Substitutions in a minibinder against an actinomycete NAD(P)H-binding protein

The target was an NAD(P)H-binding protein from Actinomycetes, or possibly one domain of it.

Target sequence: MKIIVFGATGGVGGHVVRQALDAGHRVTAVVRDPSRFDQRHPSLSVLTVPDLSALPDLEACDAVLSGVGPRGRKDGPVASTAVRGILRAMAAADIRRLVAVSAAPVGPVPEDETFLNRRLLLPFIGAVLRDVYADLTAMEQAMRDSGVEWTAVRPPKLVDKPVTREYRSVVGGNPRGGYSISRADTAHAMLAALDDAATVRQAVGVAY

Starting binder sequence: DPVDFDITDDMTDLQLLDALRDAAEDGADEADGDLRRDLEAFLYVVDYADDRQEVFDDFVVDYYNI

Structure prediction before any mutation:
């Protein structure tokens, strides 16, 4: 497939680019600062875009994948702002498939969550990151409203480990007892969604 | 049932960690059995950590830093 990847300098986005190239896809990586992106491959093109609100016309492609998110918890509505720009560019280029990274707290709390996490940790995370999760909720709403073939991949706590391909996925929910997933396996789930019609217009919770 | 944290935009990371720590201490005082043990273990981690910023980062930053 030909794939355009936003957030390509990020942890998940970098893994998406690498794994897509290893799978034989052609990839355009969209970056703000090309000095922070050092991947090289014959099937990789790099597009420098300083501001996602002013995207150039996109090439025809089969899918757009986005790993755009905030660098700090007070960065403002980075994800929803980016996805609105991406959606406008997709409409202009007649691109219909979008997979974006969201977060598990946007979705339902699993029923088997520990009492400590349900009573203390998750309310704490929700309060501290209220604006981040409101932004991701707005991002998902913009994708729903657009009419594209969207998927929102919702990881919990992200860790840095090599790809395993051994994780749980729940369409329309979150895995019970899921605490973490790697950025590499989150990227794997994003790419796997491209071949899974059941994920079209769905959120997908992923966790170990 | 969940604790209602009174979080303000001007709180530092360590003030936020203190708020979580205080809620866990209140919870441990009211709890027994396994829940009390888990809360006391959490309090030990927060109270005796060499780097309190790393504790905060473990609970918070990896939830949004994609």
């Amino acid at each position: 497939m030909k794939i355009i990847v936003f957030g390509a300098t990020g942890g998940v986005g970098g893994h998406v680019v690498r794994q897509a190239l290893d799978a034989g896809h052609r990839v355009t990586a969209v970056v703000r600062d090309p000095s922070r992106f050092d991947q090289r491959h014959p099937s990789l093109s790099v597009l420098t875009v300083p501001d996602l609100s002013a995207l150039p016309d996109l090439e025809a492609c089969d899918a757009v994948l986005s790993g755009v998110g905030p660098r700090g918890r007070k960065d403002g509505p980075v994800a929803s702002t980016a996805v609105r720009g991406i959606l406008r560019a997709m409409a202009a280029a007649d691109i219909r498939r979008l997979v974006a990274v969201s977060a598990a707290p946007v979705g339902p709390v699993p029923e088997d969550e520990t009492f400590l996490n349900r009573r203390l940790l998750l309310p704490f995370i929700g309060a501290v990151l209220r604006d981040v999760y409101a932004d991701l909720t707005a991002m998902e709403q913009a994708m729903r409203d657009s009419g594209v073939e969207w998927t929102a991949v919702r990881p919990p706590k992200l860790v840095d480990k090599p790809v395993t391909r051994e994780y749980r996925s729940v369409v329309g929910g979150n895995p019970r007892g899921g605490y973490s997933i790697s950025r590499a396996d989150t990227a794997h789930a994003m790419l796997a969604a491209l071949d899974d019609a059941a994920t079209v217009r769905q959120a997908v919770g992923v966790a170990y | 049932d969940p604790v209602d944290f009174d979080i303000t935009d001007d709180m530092t990371d360590l003030q936020l960690l203190d708020a979580l720590r205080d809620a866990a201490e209140d919870g441990a005082d009211e709890a027994d059995g396994d829940l009390r043990r888990d809360l006391e273990a959490f309090l030990y981690v927060v109270d005796y950590a060499d780097d309190r910023q790393e504790v905060f980062d473990d609970f918070v930053v990896d939830y949004y830093n994609i």

All structures and outcomes were computed rather than measured, with each effect inferred by comparing the predicted interfaces of two designs.

The first variant, E30Q, came out about level with the starting binder, which remained the working design. Binder E30, in helix 1, had only grazed target R119, and glutamine found no stable partner, so the negative charge appeared to contribute little.

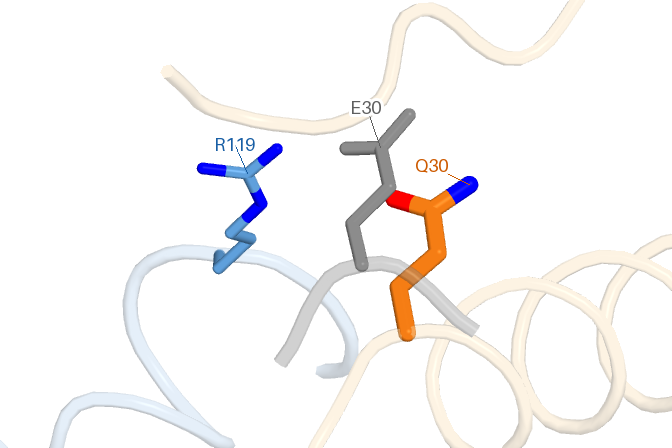
E30Q beside target R119, with the old side chain in gray, the new one in orange and target residues in blue. Each close-up shows one of several predicted models, with close polar atoms joined by dashes; the discussion ignores those that don't recur across predictions.

I66F was predicted to be tolerated, without benefit, and was not kept. At the binder's C-terminus, isoleucine lay against target V12 and V101. Phenylalanine also reached target V68, G69, S102, L136 and L158, while preserving the backbone hydrogen bonds to G11, V12 and R183. The site seemed to have room for a ring without rewarding it.

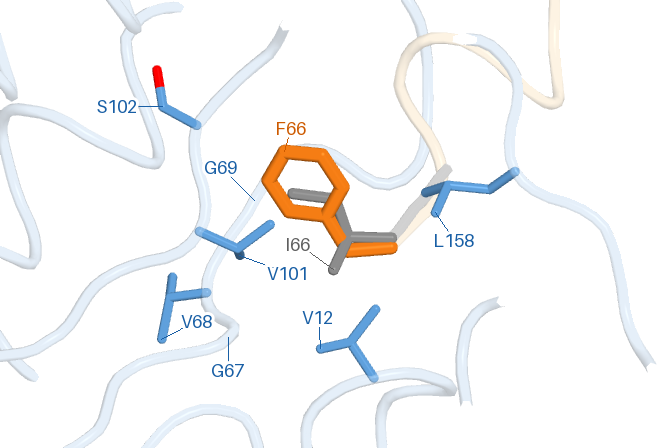
I66F among target V12, G67, V68, G69, V101, S102 and L158.

The modelled interface deteriorated with L20R/D62F, and the pair was dropped. Binder L20, in helix 1, had rested on target L120 and F124, while D62, in helix 3, had formed a salt bridge with target R183. The variant could not be placed reliably. A charge in the hydrophobic patch or a bulky ring at position 62 could have been responsible.

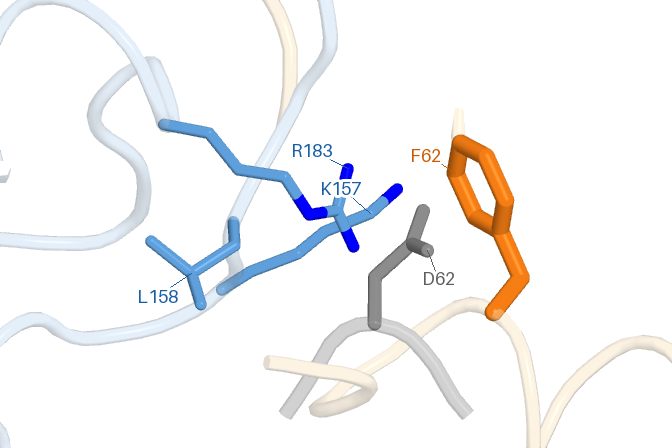
D62F with target K157, L158 and R183.

Y64W left the prediction essentially unchanged, so tyrosine stayed. In helix 3, it had contacted target G72, R73 and L129. Tryptophan held on to G72 and L129 and exchanged R73 for P70 and R71, while binder I66 lost its hydrogen bond to target R183.

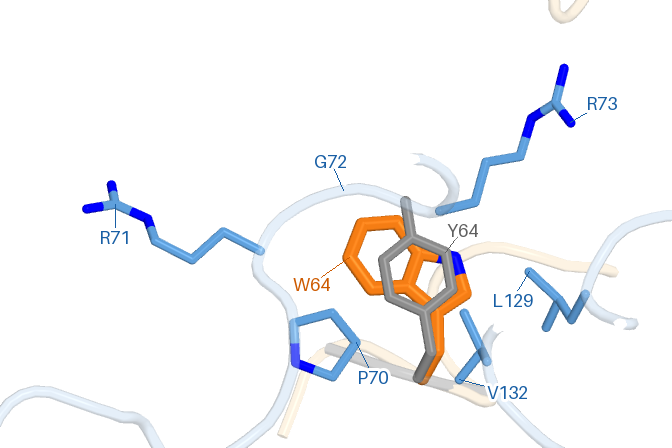
Y64W with target P70, R71, G72, R73, L129 and V132.

Y64K came out neither ahead nor behind and was set aside. Lysine gave up the ring's contacts and made a backbone hydrogen bond to target R183. Binder Y63 reached target V132, but binder D62 lost its hold on target K157, L158 and R183. An aromatic residue at position 64 thus appeared dispensable.

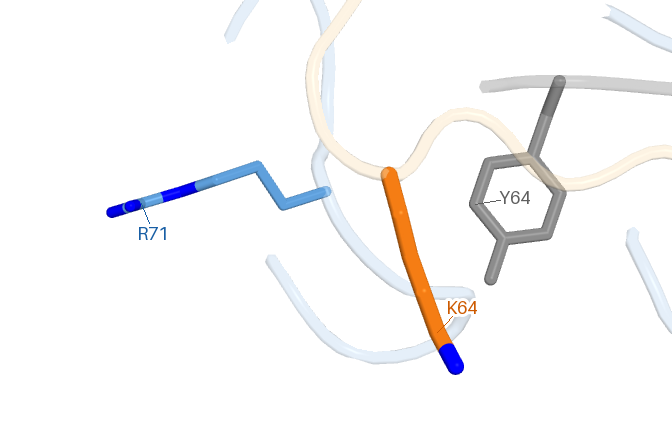
Y64K near target R71, with the old binder superimposed on the new pose.

V3M/F5G came out ahead in the prediction and became the working design. In the binder's N-terminal loop, V3 had touched target L120 and shared a backbone hydrogen bond with R119, while binder F5 had covered target P123 and F124. Methionine lost that bond but spanned all of these residues, apparently taking over the surface that glycine vacated. Binder D9 also traded a hydrogen bond to target K74, and its proximity to the like-charged D131, for a salt bridge with R130. Neither substitution could be credited alone.

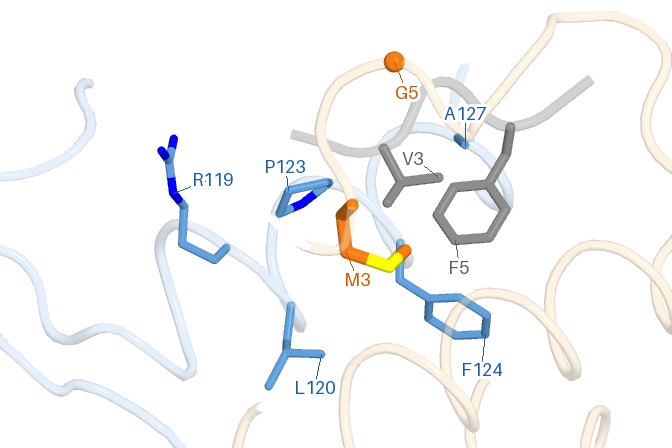
V3M/F5G with target R119, L120, P123, F124 and A127.

F59N was predicted to be damaging and was discarded. The phenylalanine in helix 3 had lain against target L121 and F124, whereas asparagine only skimmed L121 and I125. A small polar amide probably covered this hydrophobic surface poorly. Binder D1 and M3 also lost contact with target R119.

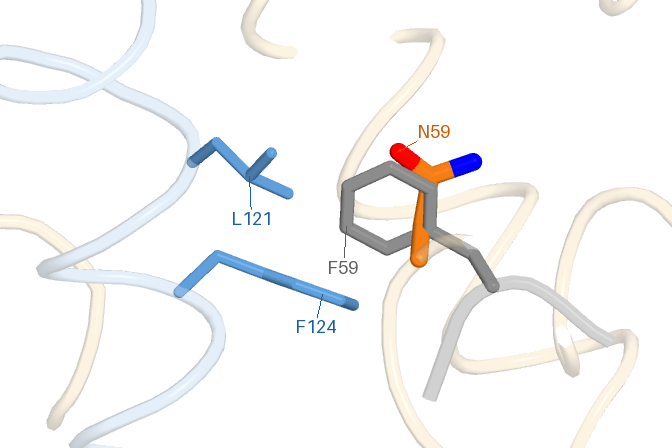
F59N beside target L121 and F124.

D1N/L16E/Q53F/D62T came out far behind, leaving the working design as it was. Binder D1 and D62 had formed salt bridges with target R119 and R183, respectively. Binder L16 had sat against target F124 and V128, and binder Q53 had brushed target R73. No dependable pose emerged. Placing a carboxylate on the hydrophobic face at position 16 was a plausible cause, but its effect was not isolated.

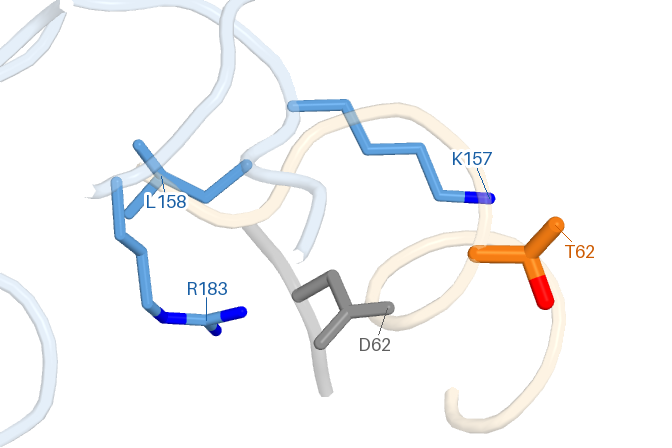
D62T with target K157, L158 and R183, the variant being superimposed on the earlier design's pose.

With Y63W the modelled interface improved, and the substitution was carried forward. Tyrosine in helix 3 had contacted target I125 and K157. Tryptophan retained these and extended to P105, L121, P156 and Y179, suggesting that the larger indole filled a mostly nonpolar hollow more completely. Binder D34 and L35 also met target Y179, and D34 gained a hydrogen bond to target S180.

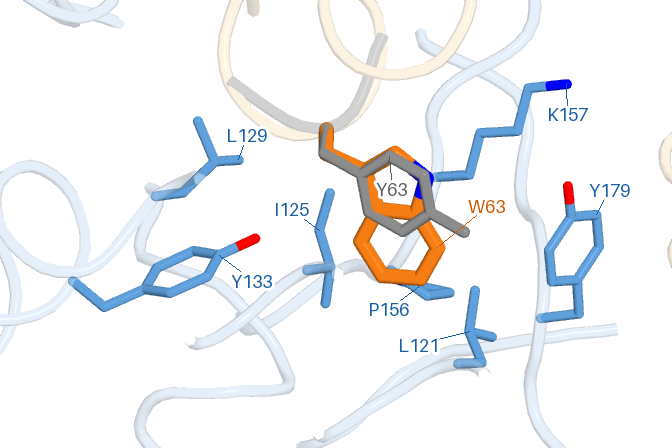
Y63W among target L121, I125, L129, Y133, P156, K157 and Y179.

M3V/G27L/F42L/D62G was predicted to be advantageous and became the working design. Binder G27 in helix 1 had scarcely reached target L116, whereas leucine settled against L120, adding hydrophobic cover. The restored binder V3 contacted target P123 and F124, where methionine had met R119, L120 and F124. In helix 2, binder F42 had no stable partner, and leucine came only lightly against target L120 and L121. Binder G62 preserved the backbone hydrogen bond with target L158 but gave up the K157 contact and the R183 salt bridge. That bridge was evidently dispensable here, although the gain could not be assigned to any one substitution.

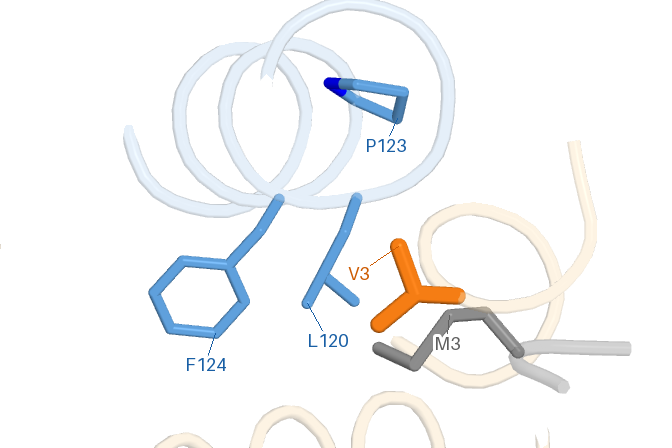
M3V with target L120, P123 and F124, the old binder being superimposed on the new pose.

The modelled interface deteriorated sharply with L39Y, which was not kept. Leucine in helix 2 had rested on target L116, and tyrosine touched both L116 and L120. Elsewhere, despite some new contacts, binder V3 came away from target P123 and F124, and binder I7 from target A127. The larger, more polar side chain may have shifted how the binder sat on this hydrophobic ridge.

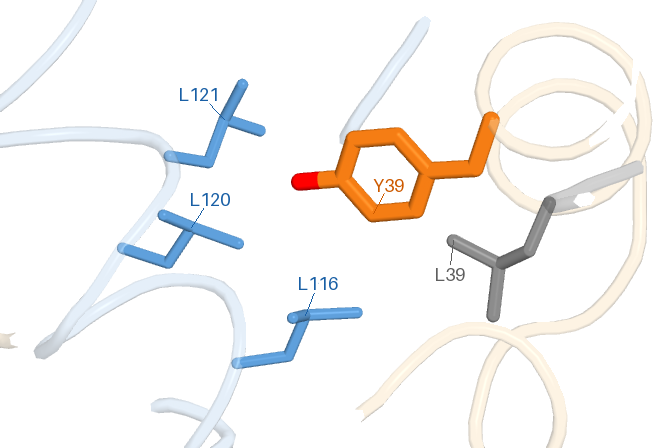
L39Y with target L116, L120 and L121, the old binder being overlaid on the new pose.

T12W came out behind in the prediction, so threonine stayed. Neither residue at this binder loop position made lasting contact with the target. Binder V3 and D4 lost target P123 while binder L27 gained target L116, but no local contact explained the outcome.

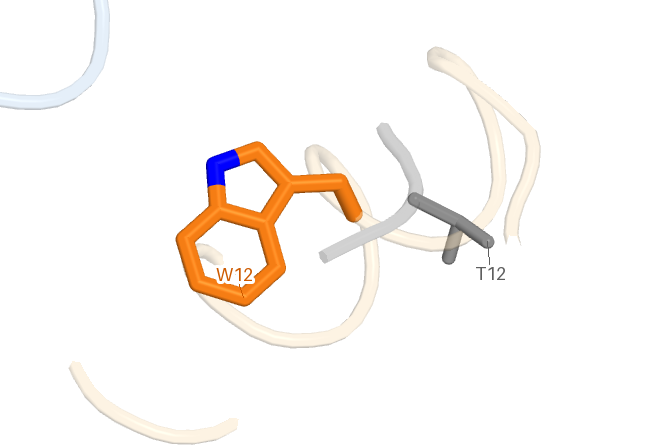
T12W, with the old binder overlaid on the new pose and no target residue near enough to draw.

D9E/L20F/F56L/I66F was predicted to be damaging and was dropped. Binder E9 leaned more firmly on target R130, and binder F20 met target L120 and F124 as leucine had. Position 56 exchanged a glancing contact with target R73 for packing against F124 and V128, and binder F66 again reached target V68, G69, S102 and L136. However, binder V3 and I7 lost target F124, and binder L35 lost target F115. Since I66F alone had been neutral in the starting binder, crowding around target F124 was one possible explanation.

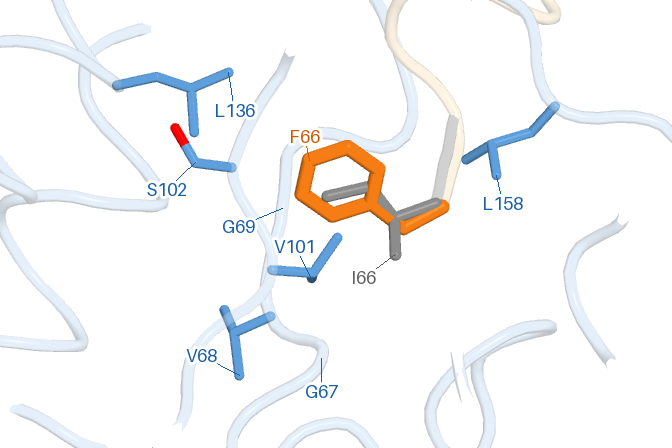
I66F among target G67, V68, G69, V101, S102, L136 and L158.

D13Q fell far behind in the prediction and was discarded. Binder D13, in helix 1, had formed a salt bridge with target R73, which the neutral glutamine only grazed. Binder V3 and D4 also lost their contacts with target P123. The charge pair probably helped to hold this end of the binder in position.

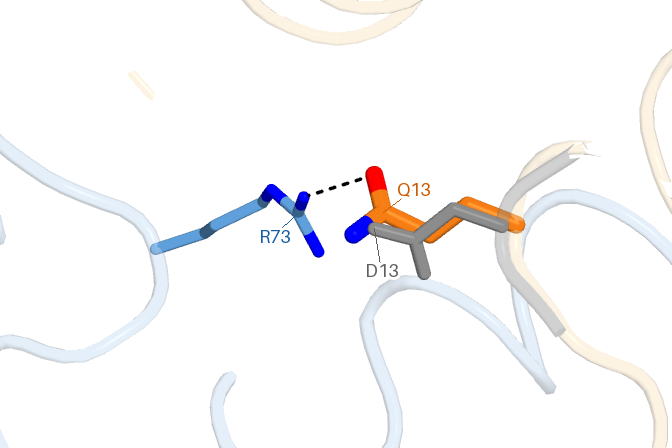
D13Q beside target R73, with the old binder superimposed on the new pose.

G5F improved the modelled interface and was kept. Glycine had made no stable contact, whereas phenylalanine covered target P123 and F124. Binder V3 left those residues and regained its backbone hydrogen bond with target R119, and binder P2 returned to target P123. The earlier removal of this ring had come with a methionine at position 3, so the patch seemed to favor a large hydrophobic side chain supplied from either position.

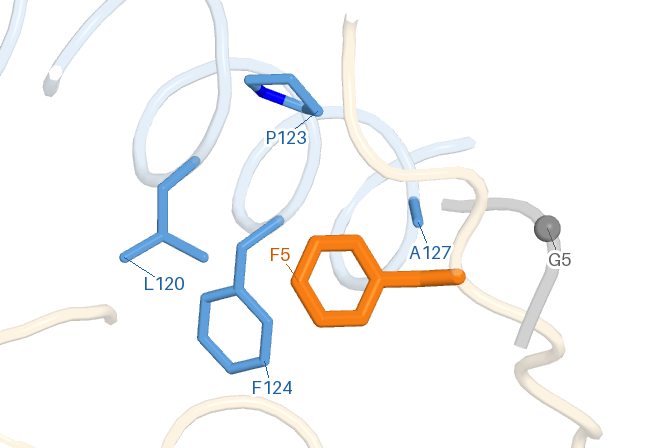
G5F with target L120, P123, F124 and A127.

This last variant was the best overall. It differed from the starting binder by G27L/F42L/D62G/Y63W and came out far ahead of it, with a confidently predicted interface.

Final binder sequence: DPVDFDITDDMTDLQLLDALRDAAEDLADEADGDLRRDLEALLYVVDYADDRQEVFDDFVVGWYNI

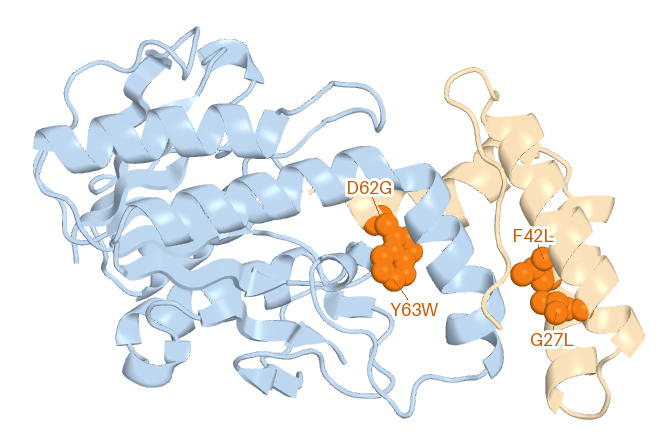
The final complex, with the target in pale blue, the binder in pale orange and side chains that differ from the start as orange spheres.

Overall, the predictions favored hydrophobic cover along the target's helical surface from F115 to V128. The binder supplied it with F5, I7 and leucines at positions 16, 20, 27, 35 and 39, and phenylalanine was preferred to asparagine at 59. They also favored tryptophan at binder position 63, between target I125, P156 and Y179, and an acidic residue at 13, facing target R73. Near the binder's C-terminus, backbone hydrogen bonds joined position 62 to target L158 and position 66 to target G11, V12 and R183. Glycine sufficed at 62, isoleucine or phenylalanine served at 66, and position 64 tolerated quite different side chains.

The changes to avoid, according to the predictions, were neutralizing binder D13, putting a small polar residue at 59, and introducing tyrosine at 39 or tryptophan at 12. Charges at binder positions 16 and 20 also looked unfavorable, though they were only tested alongside other substitutions.